The target was 12919_t:CDS:1, from Gigasporaceae.

Target sequence: MSYEWQAPKEGEVRSPCPALNAMANHGYLPRDGKGITPKQLFEALQKTFNEDTLLAMFQVAGCFTLYGKWFAGKISLEDLHKHGNLEHDVSLCHVDSALGENWVVKKDLVDQLIANAIDGKIKSESLINTFRARYLDSKKNNPDFTFGRFQVQLASGEYSLFLNIIGANTNKEVDTRIAEMFFHEERLADEWTRPDSSVSLPTILGTNNEISKIMNEEIKKLTS

Starting nanobody (VHH), numbered sequentially along the chain: QVQLQESGGGLVQAGGSLRLSCAASGRTLGIFLMGWFRQAPGTEREFVAAIDVFFGITYYADSVKGRFTISIDKAKNTVYLQMNSLKPEDTAVYYCAAMSPTSGDARFDYWGQGTQVTVSS

Here is the predicted structure of the unmutated complex.
């Protein structure tokens, strides 16, 4: 089996989630992005990102439950285009669904994230600064703008996963080259290493709680 | 590696109620869904209800919607099926089932021994 990165070919599908797309681009998931079973997703999360059983199970359950795919027994990455389940407004690197194709990476948005690096690293503060700008832009320009408590949990959870998985071996700080490859190319850089220790659900929830508090304070400032 | 034990079956008059329980033991961390299927003599096993372990989202067959309620007690690893307004057509052996990531060909790969529910007219 080859885990070498390959761009999606004609007819292959991708999602709004850069981690799922990277797994498909590397062949940890089916490269065509189709017919993914709960077992395949679970095993890919553990193999690619060293997620412990509880964390991997939680993410698989979220995916299959929110998109109603348990009885079909499989999901395709294009099923995740549906707004309001896991996909949400104020994405780091994808446009809101009302403004365009939410599964296509926008280089300009990646550049905005990278511009918020601190000492050449993407940190929690980098993500919050990017969130602030994206929130204001979405609120102004998206006629269907929604970003309530559920979306705060989804976004802060995504930030927590990024920091604790991609930044696992580097103290939750991600070199801008690694971050750019991950978000722009949906690629795991050669210098990136799989987490040395399994990533646990309590770790993700802990960081999620920290980030969501900050995110809520930023929203309060922006709406007062 | 997961064992499922049903209880609460019995005989009840039409219009009555029963509550089924299913206790899971063993390596229960690896369960995504728990649910209930039923089989009357001479028929295929049919889906009744399921609940996801993480979010508590419920699924029901159309034939039981509004009459049956599935719930879970995560601390006890126990799933309940409250069956109200029972009809003779609900007469069947009720099986508890669980879905895990190690499932082979079947979506539900762990099954209980079944408990008989009989609804008299």
């Amino acid at each position: 089996m080859s885990y070498e990165w390959q761009a999606p070919k004609e007819g292959e599908v991708r999602s709004p989630c850069p981690a799922l797309n990277a797994m498909a681009n590397h062949g940890y998931l089916p490269r065509d992005g189709k017919g993914i079973t709960p077992k395949q997703l679970f095993e890919a999360l553990q193999k690619t990102f060293n997620e412990d059983t509880l964390l991997a199970m939680f993410q698989v359950a979220g995916c299959f439950t929110l998109y109603g795919k348990w009885f079909a027994g499989k999901i395709s990455l294009e099923d995740l285009h549906k707004h309001g389940n896991l996909e949400h407004d104020v994405s780091l690197c994808h446009v809101d669904s009302a403004l365009g194709e939410n599964w296509v990476v926008k280089k300009d948005l990646v550049d905005q994230l990278i511009a918020n690096a601190i000492d050449g690293k993407i940190k929690s503060e980098s993500l919050i600064n990017t969130f602030r700008a994206r929130y204001l832009d979405s609120k102004k320009n998206n006629p269907d703008f929604t970003f309530g408590r559920f979306q705060v949990q989804l976004a802060s959870g995504e930030y927590s996963l990024f920091l604790n998985i991609i930044g696992a071996n580097t103290n939750k700080e991600v070199d801008t080259r690694i971050a750019e490859m991950f978000f722009h190319e949906e690629r795991l850089a050669d210098e990136w290493t799989r987490p040395d220790s399994s990533v646990s659900l309590p770790t993700i929830l802990g960081t999620n709680n920290e980030i969501s508090k900050i995110m809520n304070e930023e929203i309060k400032k922006l709406t007062s | 590696q997961v064992q499922l034990q049903e209880s609460g079956g019995g005989l009840v008059q039409a219009g009555g109620s029963l509550r089924l329980s299913c206790a899971a033991s063993g390596r229960t961390l690896g369960i995504f869904l728990m649910g209930w299927f039923r089989q009357a003599p001479g028929t295929e096993r049919e889906f009744v209800a399921a609940i996801d372990v993480f979010f508590g989202i419920t699924y029901y067959a159309d034939s039981v919607k509004g009459r049956f309620t599935i719930s879970i007690d995560k601390a006890k690893n126990t799933v309940y099926l409250q069956m109200n307004s029972l009809k003779p057509e609900d007469t069947a052996v009720y099986y508890c089932a669980a879905m895990s990531p190690t499932s082979g060909d079947a979506r539900f790969d762990y099954w209980g021994q079944g408990t008989q529910v009989t609804v008299s007219s």

Every structure here was modelled and every outcome predicted from those models; nothing was measured.

## Mutant 1: S103G+A106G

Both mutations lay in the binder's CDR3, where S103 only grazed target K39 and A106 had no lasting contact. The mutant ranked higher than the starting design and became the baseline. G103 had no consistent partner, G106 brushed target W70 and G73, and binder F108 now rested against target F71. The flexible glycines may have let the loop settle differently, though neither was tested alone.

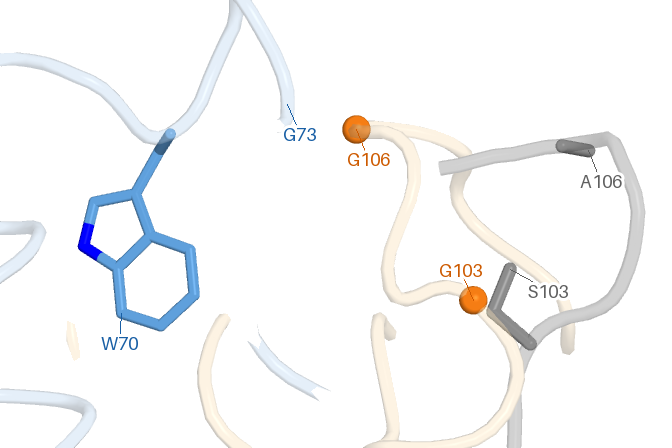
S103G+A106G near target W70 and G73, with the old binder laid onto the new pose (old side chains gray, new orange, target residues blue). Throughout, dashed lines are the polar contacts of just the one model drawn; the text goes by what most predictions agree on, which may be fewer bonds.

## Mutant 2: G30L

In CDR1, binder G30 made only glancing contact with target M57. Leucine ranked higher and was carried forward. It lay against target F42, T53 and M57, while binder F32 gained target P38 and binder D105 gained target T37. The added side chain probably covered a largely nonpolar patch that glycine had left open.

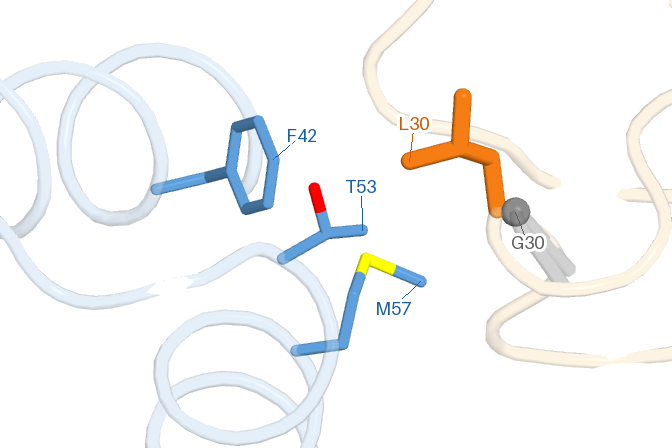
G30L with target F42, T53 and M57.

## Mutant 3: D52L+M99L

Binder D52, in CDR2, touched and hydrogen-bonded to target T65, and M99, in CDR3, leaned on target W70. This pair ranked far lower than the baseline and was dropped. No reliable pose emerged, so there were no new contacts to read. Leucine's side chain cannot hydrogen-bond, which was one plausible cost, but the effect of M99L could not be separated out.

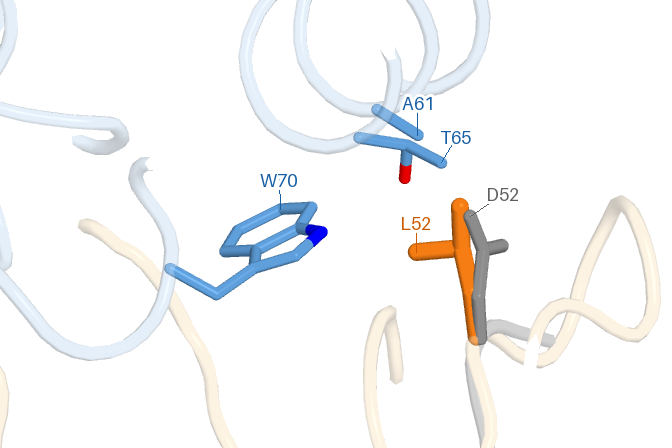
D52L laid onto the earlier design's pose, with target A61, T65 and W70.

## Mutant 4: L33I+G106S

L33 in the binder's CDR1 sat against target W70, and G106 in CDR3 skimmed target P38, W70 and G73. The mutant ranked lower, so the baseline stood. I33 still met W70, but S106 had no stable contact and binder D105 lost target T37. New hydrogen bonds, from the binder's G103 backbone to target K39 and from binder R107 to the target's F71 backbone, evidently did not compensate. Either isoleucine's branching or the loss of glycine's flexibility could have been responsible.

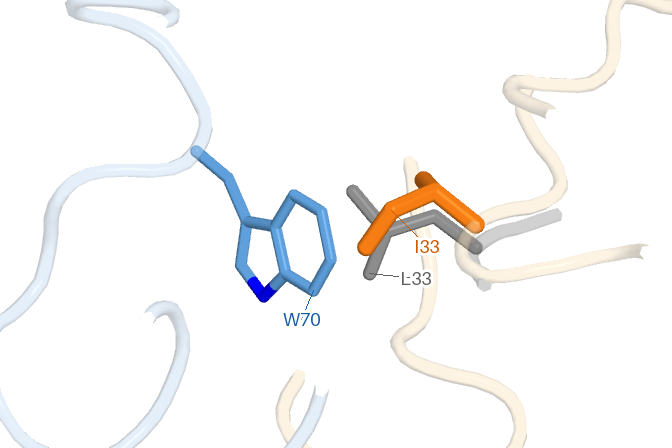
L33I beside target W70.

## Mutant 5: M99Y

Binder M99, the CDR3 residue resting on target W70, was changed alone. The result ranked about level with the baseline, and methionine was retained. Y99 kept the W70 contact and added a hydrogen bond to that residue's backbone, while binder L30 came away from target F42, T53 and M57. The position seemed to have room for an aromatic ring, but with no net benefit.

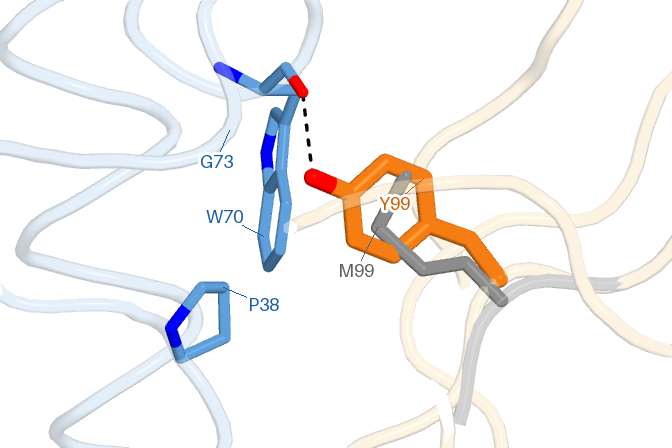
M99Y with target P38, W70 and G73.

## Mutant 6: F54L

The ring of binder F54, in CDR2, lay across target L54, M57, F58 and A61, all in a helix. With leucine the design ranked lower and was set aside. The new side chain reached only M57 and F58. Binder L30 also lost target F42 and M57, and binder F32 lost target P38. Leucine was probably too small to cover the helix face as the ring had.

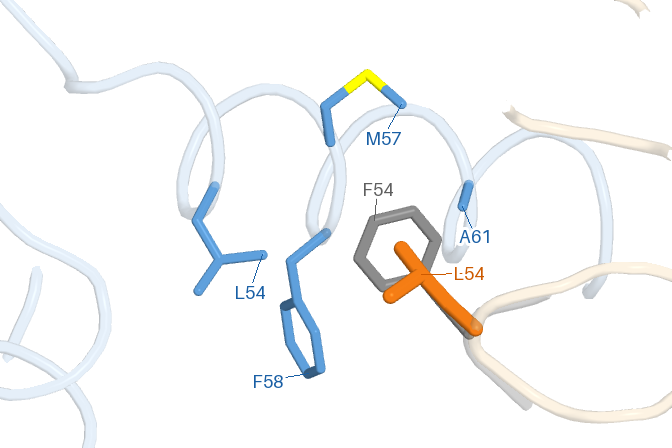
Binder mutation F54L with target L54, M57, F58 and A61.

## Mutant 7: L33A

This mutation shortened binder L33, the CDR1 neighbour of target W70. It ranked far lower and was not kept. A33 made no lasting contact with the target, and binder L30 again left its patch. A methyl group apparently could not reach the tryptophan, suggesting that nonpolar bulk here helped hold the interface together.

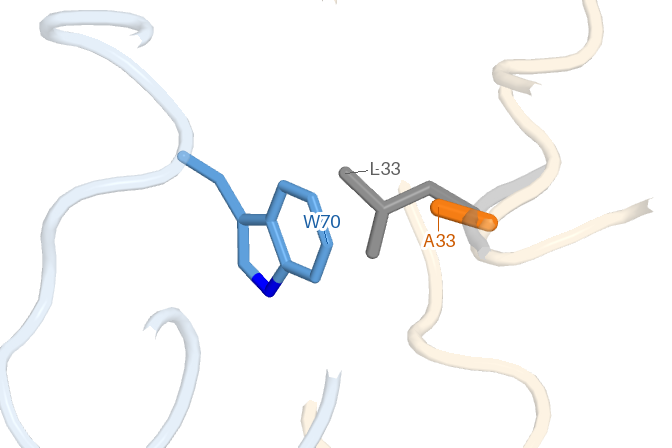
L33A beside target W70.

## Mutant 8: F55V

Binder F55, in CDR2, covered target F58, A61 and G62. Valine ranked far lower, leaving the baseline unchanged. The complex could not be modelled with confidence, so any explanation rested on the earlier structure. There, the small A61 and G62 left a shallow surface next to F58, likely better suited to a flat ring than to a short, branched side chain.

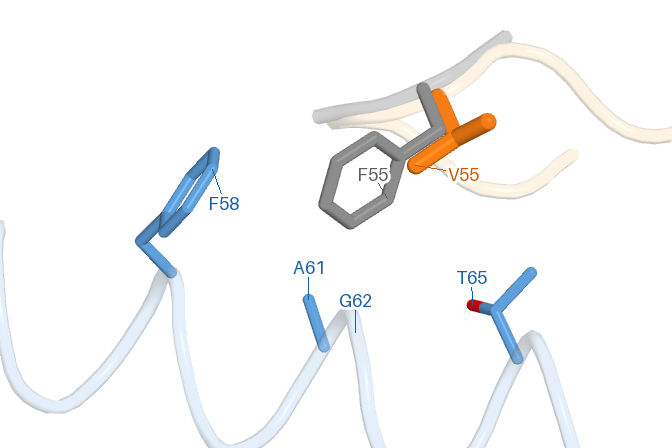
F55V with target F58, A61, G62 and T65.

## Mutant 9: F55I

The same binder ring, over target F58, A61 and G62, was next exchanged for isoleucine. This too ranked far lower and was discarded. I55 touched target T65 instead of the ring's partners, and binder L30 lost its contacts. Together with valine, this suggested that hydrophobicity alone was insufficient at position 55, and that the ring's size or shape mattered.

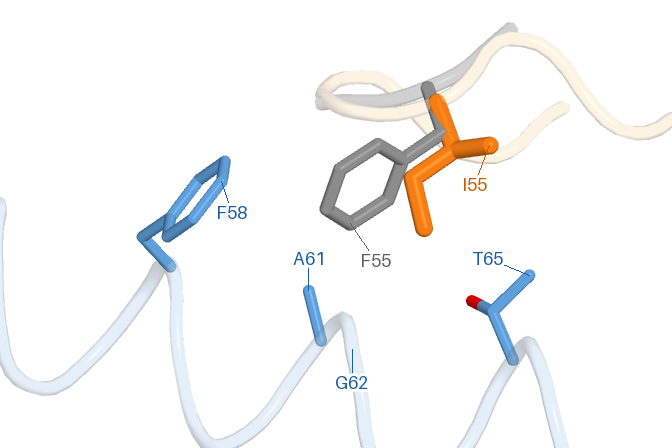
F55I with target F58, A61, G62 and T65.

## Mutant 10: F54I

Isoleucine replaced binder F54, which spanned target L54, M57, F58 and A61. The mutant ranked lower, and phenylalanine stayed. I54 held M57, F58 and A61 but missed target L54, while binder L30 slipped off target F42 and M57. As with leucine, a smaller aliphatic group seemed to be only a partial substitute for the ring.

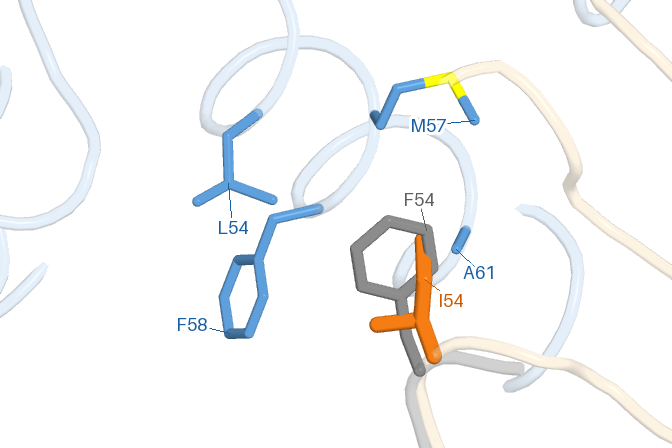
F54I with target L54, M57, F58 and A61.

## Mutant 11: L33F+Y59W

Two binder side chains were enlarged: L33 in CDR1, which met target W70, and Y59 in CDR2, which met both W70 and F71. The combination ranked far lower and was dropped. It gave no trustworthy pose. Crowding around W70 was a possible cause, but neither mutation could be singled out.

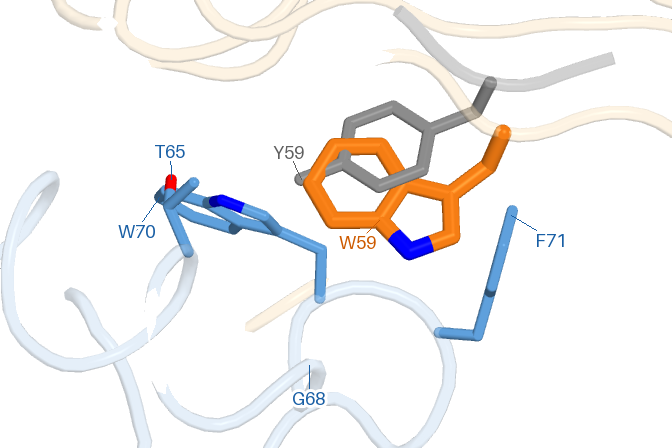
Y59W with target T65, G68, W70 and F71.

## Mutant 12: F54V+Y59F

Within the binder's CDR2, F54 contacted target L54, M57, F58 and A61, and Y59 contacted target W70 and F71. The double mutant ranked far lower, and the baseline held. V54 retained only F58 and A61, whereas F59 kept both aromatic partners. Binder L30 lost target F42 and T53, and binder D105 lost target T37. Reduced coverage of the helix fitted the other results at position 54, although removing the tyrosine hydroxyl might also have contributed.

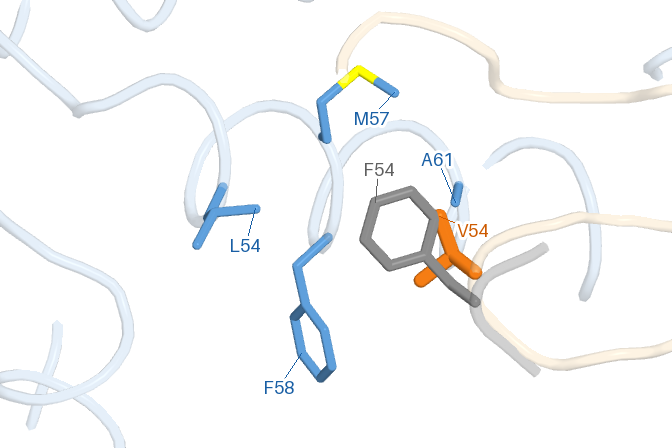
F54V with target L54, M57, F58 and A61.

## Mutant 13: P101V

Binder P101, in CDR3, nestled against target K39, F42 and M57. Valine ranked higher, making this the new baseline. V101 kept F42 and M57 but not K39, and binder L30 no longer pressed on target F42, T53 or M57. The contacts therefore did not explain the gain. Removing proline's backbone constraint may have relaxed the loop while keeping a compact nonpolar group in place.

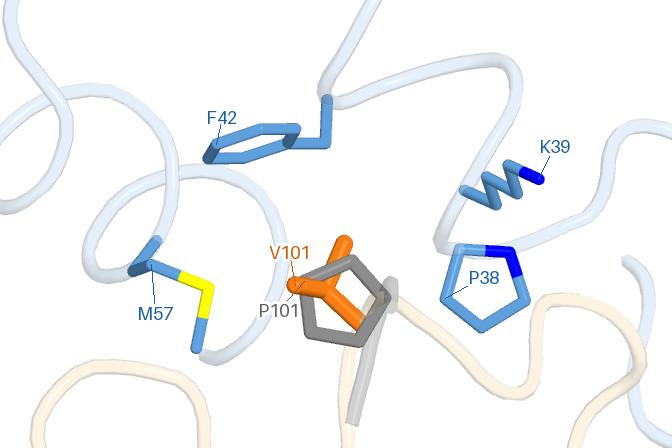
P101V with target P38, K39, F42 and M57.

## Mutant 14: L30V+F55D

By now binder L30, in CDR1, only grazed target T53 and M57, while F55, in CDR2, still covered target F58, A61 and G62. Changing both gave a mutant that ranked far lower and was not adopted. No dependable pose was found. Placing a charged aspartate on a nonpolar surface was the likelier cause, given the other substitutions at position 55, but L30V was never tested separately.

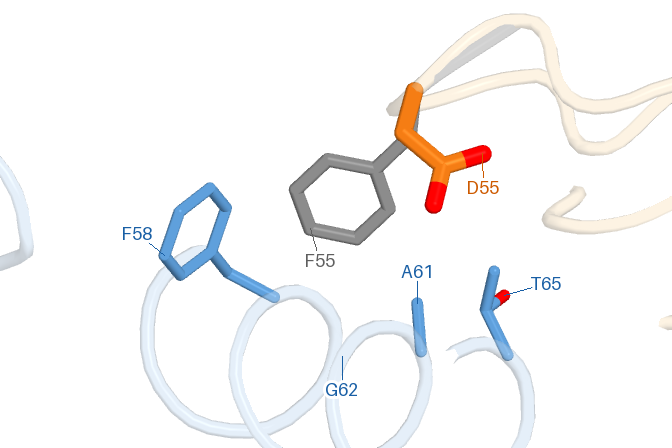
F55D laid onto the earlier design's pose, with target F58, A61, G62 and T65.

## Final design

The best design was mutant 13, carrying G30L+P101V+S103G+A106G. It ranked far higher than the starting nanobody, and its interface was predicted with confidence.

Final sequence: QVQLQESGGGLVQAGGSLRLSCAASGRTLLIFLMGWFRQAPGTEREFVAAIDVFFGITYYADSVKGRFTISIDKAKNTVYLQMNSLKPEDTAVYYCAAMSVTGGDGRFDYWGQGTQVTVSS

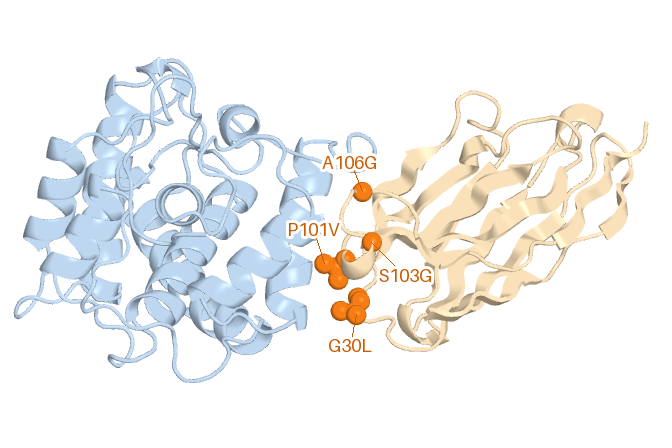
The whole final complex, with the target pale blue, the binder pale orange and the side chains that differ from the start as orange spheres.

## What this target wants

The predictions favored nonpolar coverage of two target features: the helical surface from T53 to T65, and the loop bearing W70 and F71. On the helix, they favored phenylalanine at binder positions 54 and 55. Smaller aliphatic residues ranked lower at 54 and far lower at 55. Binder D52 supplied a hydrogen bond to target T65, though its value was not isolated.

Against the target loop, the preferred binder residues were L33, Y59 and either methionine or tyrosine at 99. Binder L29, F32, F47 and I57 also lined the interface, with F32 bridging helix and loop, but none was varied.

In the binder's CDR3, the models favored valine at 101, facing target F42 and M57, and the glycine pair at 103 and 106. Leucine at binder position 30 helped when introduced, although its contacts faded in the final design.

The predictions argued most clearly against shrinking binder L33 or giving up the ring at 54 or 55. They also disfavored D52L+M99L, L33I+G106S, the bulkier L33F+Y59W and a charge at 55, each judged only in a double mutant.